Researcher: An arginine near the target's N-terminus stands beside a patch of hydrophobic strand residues. The target is a transporter from Pseudomonadota, possibly just one domain of it.

Its sequence is: MKISARNVFEGNISAITAGPVSAEVELTTVGGDRIVGTITQASAASLGLAVGKPAVALVKASSVMVMTDGSDVQLSARNCLAGSVKKYVPGPVSAEVVIGLPGGAEIFASITREAAGDLGIKEGLSATAVIKASSVIIGARR

The starting design, a 63-residue minibinder with three helices, is: GYTVEELQEIQDEAMEMVLNGEDEEAIEYLENVIEEVEDEGYDDDEIEDMLDMFEDLIDFLEN

How do they meet?

Modeller: Every structure and outcome here is a computed prediction, untested by experiment. That arginine, target Arg6, forms a salt bridge with binder Asp23 in helix 2. Helix 1 runs past target Leu47, Val56, Arg141 and Arg142, while helix 3 reaches from the target helix around Ser46 to Leu58 and Lys60.

Researcher: Call the best design so far the baseline. What does L19P+D23Q do to it?

Modeller: It is predicted to bind worse. Binder Leu19 rests against target Glu10, Val56 and Arg141, and Asp23 pairs with Arg6, but the variant cannot be placed reliably. Proline may disturb helix 1, and glutamine removes a charge. Either could be responsible.

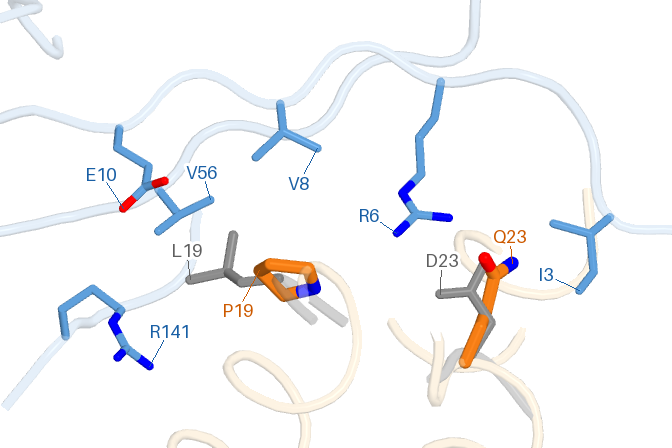
L19P+D23Q is laid onto the earlier pose near target Arg6, Glu10, Val56 and Arg141, with old side chains gray, new ones orange and target residues blue. Only one of the repeated predictions is pictured each time, with dashes for its possible hydrogen bonds; the text counts only contacts that most of the models share.

Researcher: What about F60L, in helix 3?

Modeller: That is expected to hurt. Binder Phe60 nestles among target Arg6, Leu58, Val59, Lys60 and Ile137, and with leucine the binding position becomes uncertain. Leucine is still hydrophobic, so the ring's size and flat shape probably matter.

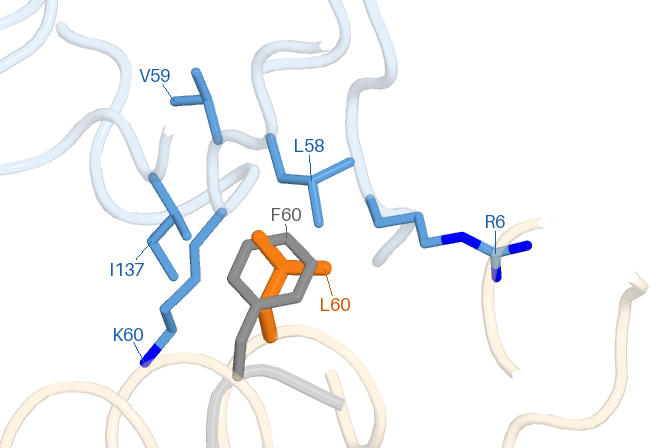
F60L is shown with target Arg6, Leu58, Val59, Lys60 and Ile137.

Researcher: And E9M, in helix 1?

Modeller: The substitution is predicted to be neutral. Binder Glu9 only grazes target Arg142, as does methionine, so there seems little to gain or lose in this setting. Glu9 stays.

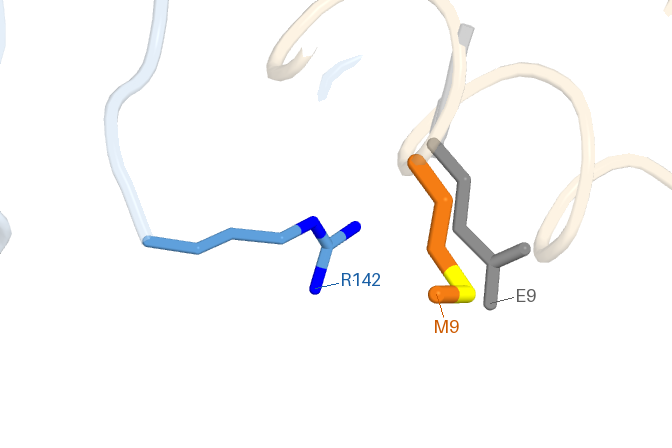
E9M is shown beside target Arg142.

Researcher: How does G21P+I27N+N63D fare?

Modeller: It is predicted to bind worse, with no dependable placement. In the baseline, binder loop residue Gly21 brushes target Arg6, Ile27 in helix 2 makes no lasting target contact, and terminal Asn63 hydrogen-bonds through its backbone to target Lys60. Proline could strain the loop, and a polar residue at 27 could loosen the binder's fold, but this trial cannot separate the three changes.

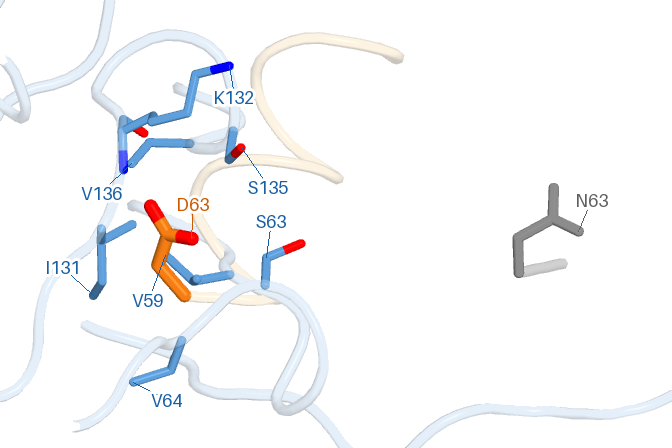
N63D is laid onto the earlier pose near target Val59, Ser63, Lys132 and Ser135.

Researcher: What happens with M53H, in helix 3?

Modeller: This is predicted to bind better and becomes the baseline. Binder Met53 lies against target Ser43 and Leu47, whereas histidine keeps only Leu47. Over in helix 1, binder Gln11 gains a hydrogen bond to the backbone of target Ala140, and Asp12 gains packing and a salt bridge with target Arg141. The compact, more polar ring may let helix 1 settle more favorably.

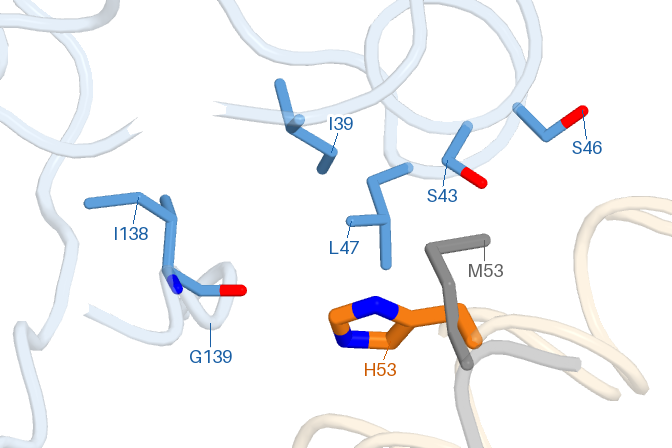
M53H is shown with target Ile39, Ser43, Ser46 and Leu47.

Researcher: And D49A, one helical turn away?

Modeller: It is expected to help, and is carried forward. Like the aspartate, binder Ala49 touches target Ala42, and its backbone adds a hydrogen bond to target Ser43. A small, uncharged side chain plausibly fits more easily against that helix. The gain comes although binder Gln8 loses a hydrogen bond to target Arg142, and Asp12 its packing against Arg141.

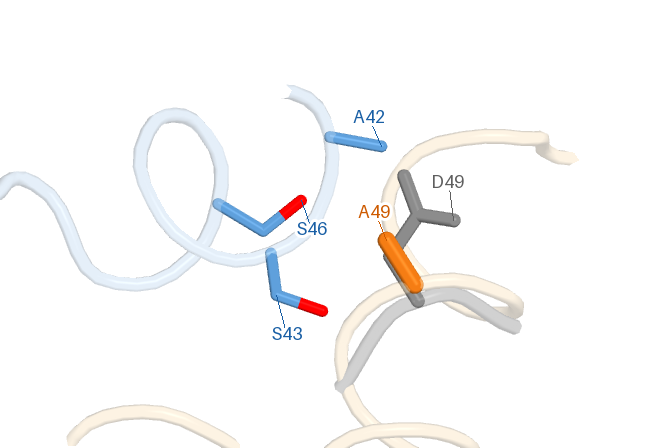
D49A is shown with target Ala42, Ser43 and Ser46.

Researcher: What does Q8V+M50L+H53M give?

Modeller: The combination is predicted to be deleterious, and the binder shifts. Its Gln8 hydrogen-bonds to the backbone of target Ser46; valine instead lies against Ala42, Ser43, Ser46 and Leu47. Binder position 50 moves from target Ser46 and Leu47 to Thr40, and position 53 from Leu47 to Ile39, Thr40 and Ile137. Binder Gln11 loses its hydrogen bond to Ala140, and Asp12 its salt bridge to Arg141. Both arrived with His53, so reversing that substitution may contribute.

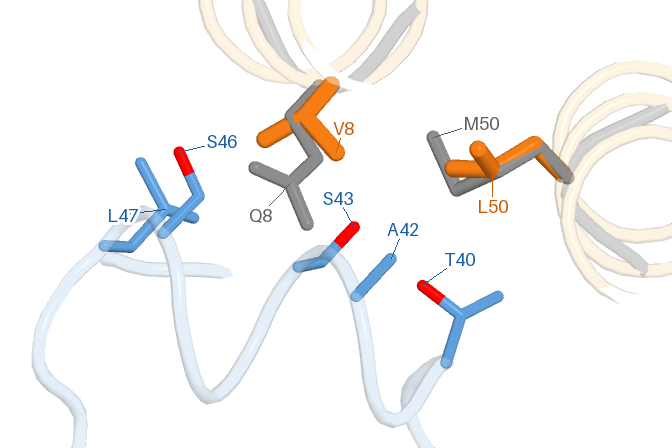
Q8V+M50L is shown near target Thr40, Ser43, Ser46 and Leu47, with the old binder laid onto the new pose.

Researcher: What about V18E, late in helix 1?

Modeller: It is predicted to bind far worse. Binder Val18 touches target Leu58, and its backbone hydrogen-bonds to Arg6. With glutamate, no convincing complex emerges. Despite the nearby arginine, burying a charge against leucine is probably costly.

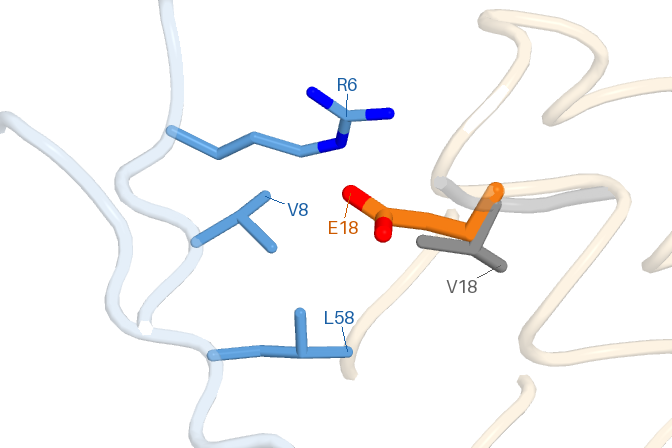
V18E is laid onto the earlier pose beside target Arg6, Val8 and Leu58.

Researcher: And F60Y?

Modeller: That is expected to hurt badly. Binder Phe60 has its contacts around target Leu58 and Ile137, plus a backbone hydrogen bond to Lys60, while the tyrosine variant finds no reliable position. The added hydroxyl may lack room or a polar partner. Together with F60L, this suggests a site closely matched to phenylalanine.

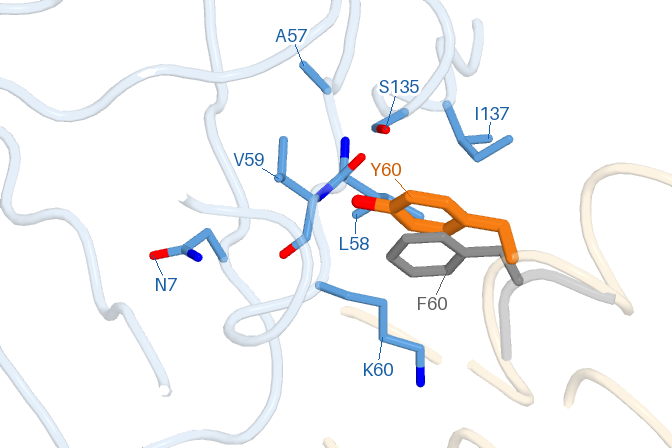
F60Y is laid onto the earlier pose among target Leu58, Val59, Lys60 and Ile137.

Researcher: How does Q11F+D12Y+E16Y do, all in helix 1?

Modeller: It is predicted to be strongly deleterious. Binder Phe11 keeps target Leu47 and reaches Gly139, but cannot make glutamine's hydrogen bond to Ala140. Tyr12 lies against target Ala140 and Arg141, while Tyr16 merely skims Glu10, so both salt bridges to Arg141 vanish. Binder Phe60 and Asn63 also lose their backbone hydrogen bonds to target Lys60. The aromatic packing apparently cannot repay all these polar losses, though no single substitution can be blamed.

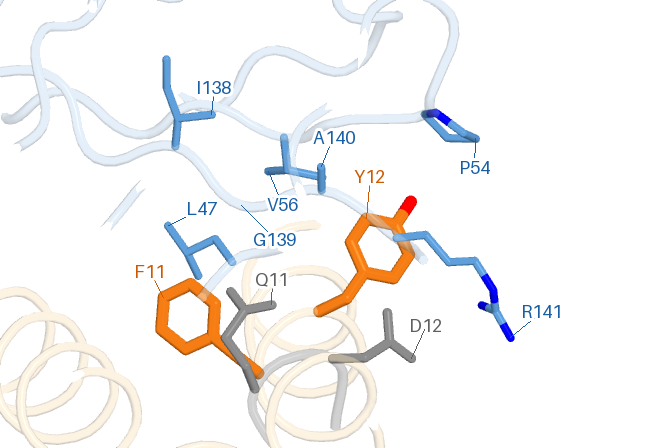
Q11F+D12Y is shown with target Leu47, Gly139, Ala140 and Arg141.

Researcher: What about D12G+D23E+L57A, one in each helix?

Modeller: This variant is predicted to bind much worse. Glycine gives up binder Asp12's salt bridge to target Arg141 and hydrogen bond to the Arg142 backbone. Glu23 preserves the pairing with target Arg6, while Ala57 loses leucine's faint contact with target Leu58 and Ile137. Binder Met15 also leaves Leu58, and Val18 loses its bond to Arg6. Glycine may destabilize helix 1 and alanine may hollow the binder's core, but neither is tested alone.

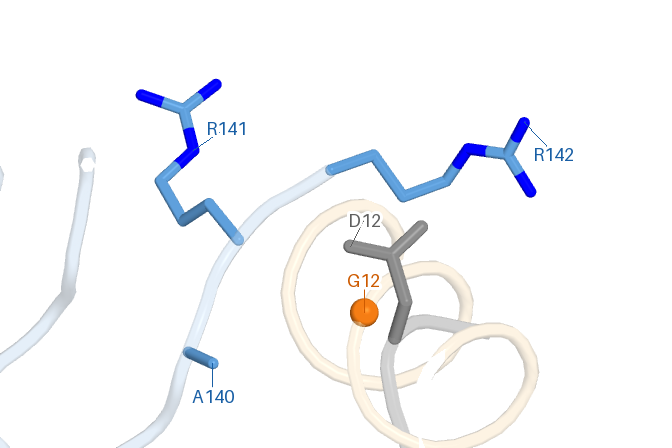
D12G is shown with target Ala140, Arg141 and Arg142.

Researcher: And D23S?

Modeller: It is expected to hurt greatly. Binder Asp23 supplies the salt bridge to target Arg6, and with serine the complex is no longer well defined. Serine is short and neutral, so this single change suggests that the charge pair is an anchor.

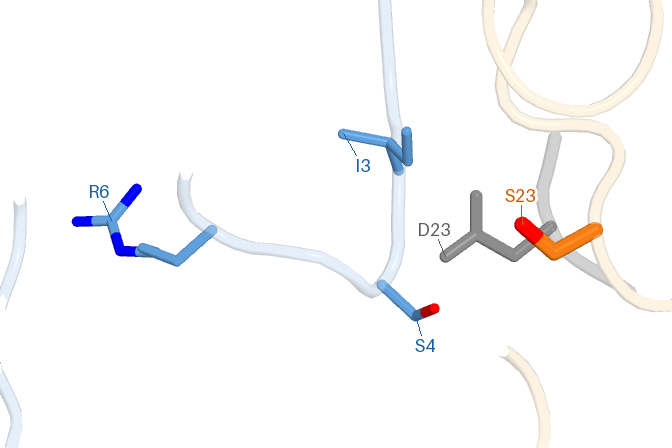
D23S is shown with target Ile3, Ser4 and Arg6.

Researcher: What does M50L do by itself?

Modeller: Alone it is predicted to be beneficial, and it joins the baseline. Binder Leu50 touches target Ser46 and Leu47 just as methionine does, so the local contacts do not explain the gain. Elsewhere, binder Gln11, Asp12 and Met15 gain packing against target Ala140, Arg141 and Gly139 respectively, while Leu19 leaves Arg141. The earlier trial containing M50L was thus a poor guide to its individual effect.

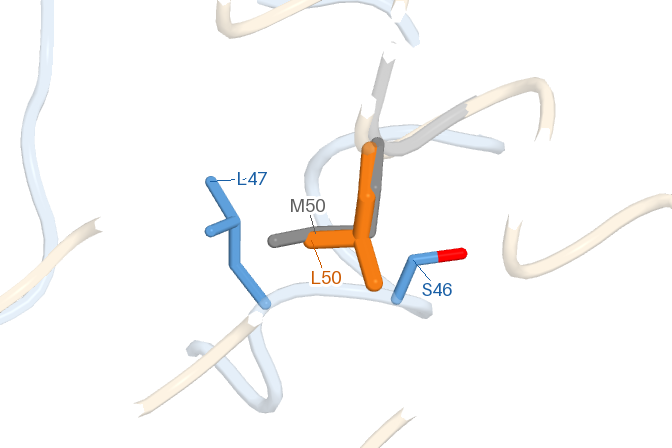
M50L is shown with target Ser46 and Leu47.

Researcher: How about D12Y+G21E?

Modeller: The pair is predicted to bind better, and both are kept. Binder Tyr12 trades aspartate's salt bridge and hydrogen bond for packing across target Ala140, Arg141 and Arg142. Glu21, like glycine, hardly reaches target Arg6. Binder Glu9 and Glu13 gain salt bridges to Arg142, and Leu19 returns to Arg141. A ring can lie well along arginine side chains, and unlike the earlier tyrosine variant this one retains Gln11 and Glu16. That may explain the difference, though credit belongs to the pair.

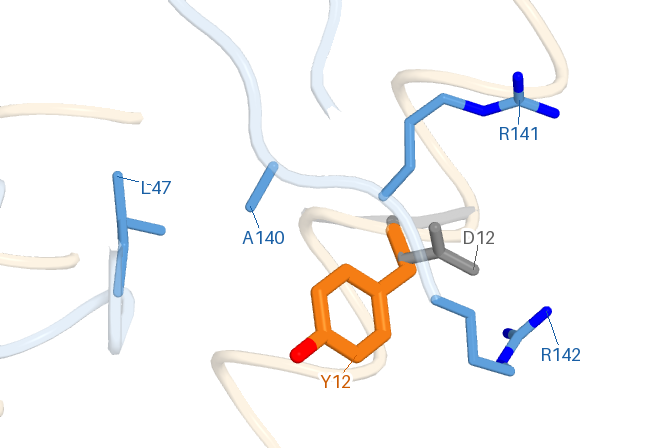
D12Y is shown with target Leu47, Ala140, Arg141 and Arg142.

Researcher: And E16D?

Modeller: Predicted binding is about the same, so Glu16 stays. The shorter acid keeps the binder's salt bridge to target Arg141 and adds one to Arg142. Such an extra charge pair, probably exposed to water, need not bring a net gain.

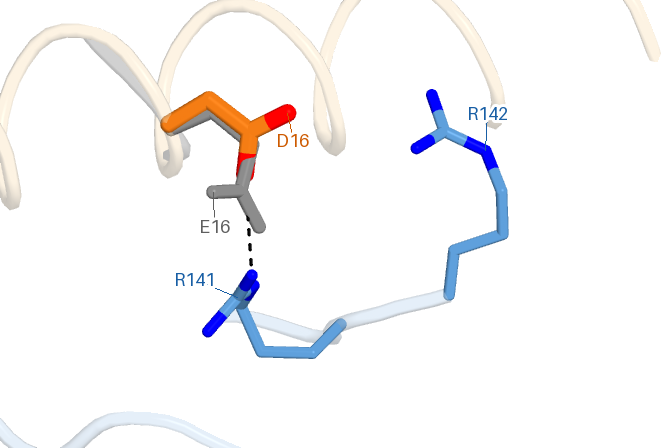
E16D is shown with target Arg141 and Arg142.

Researcher: What comes of M15I+V18I+E46L?

Modeller: Together they are expected to help, and they enter the baseline. Binder Met15 touches target Gly139, whereas Ile15 also reaches Val56 and Arg141. Ile18 retains the backbone hydrogen bond to target Arg6. In helix 3, Leu46 rests against target Ser46, replacing a hydrogen bond from the Glu46 backbone. Binder Asp59 gains a salt bridge to target Lys60 and Phe60 reaches Val8, although Ala49 loses its bond to Ser43 and Leu50 leaves Leu47. Better hydrophobic fit is a plausible reason, with each substitution's share unknown.

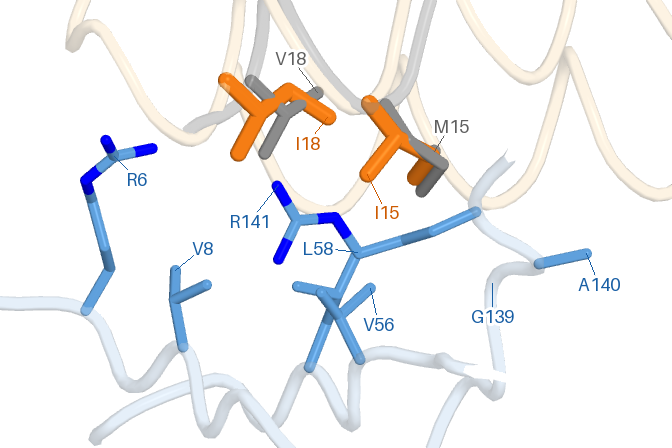
M15I+V18I is shown with target Arg6, Val8, Val56, Leu58, Gly139 and Arg141.

Researcher: Which design is best overall?

Modeller: That one, which is predicted to bind far better than the start. It carries D12Y+M15I+V18I+G21E+E46L+D49A+M50L+M53H.

Its sequence is: GYTVEELQEIQYEAIEMILNEEDEEAIEYLENVIEEVEDEGYDDDLIEALLDHFEDLIDFLEN

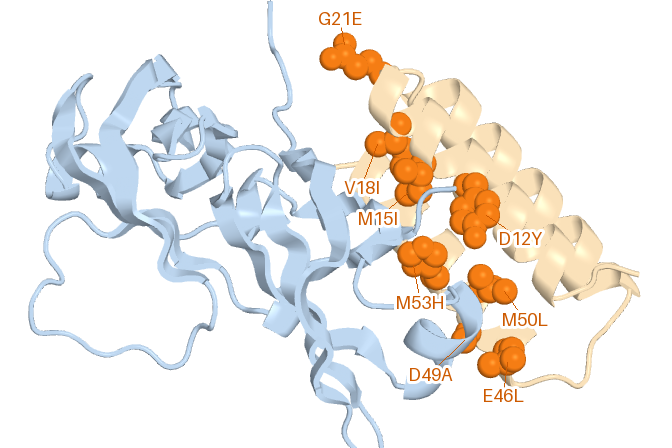
The final complex has the target in pale blue and the binder in pale orange, with side chains that differ from the start as orange spheres.

Researcher: So what does this target want from a binder?

Modeller: The predictions favor phenylalanine at binder position 60, against the strand patch around target Leu58, and an acid at 23 for target Arg6. Along helix 1, they favor aliphatic side chains at 15, 18 and 19, glutamines at 8 and 11 to bond with the target backbone, and tyrosine at 12 with acids nearby for target Arg141 and Arg142. Facing the target helix, they favor a small alanine at 49, leucine at 50 and histidine at 53, each supported by a single substitution. Leu46 and most helix 1 preferences rest on combined changes and are less certain.

They disfavor leucine or tyrosine at 60, a neutral residue at 23 and an acid at 18. More tentatively, they argue against putting proline or glycine into helix 1, or replacing several of its polar contacts with aromatic rings at once.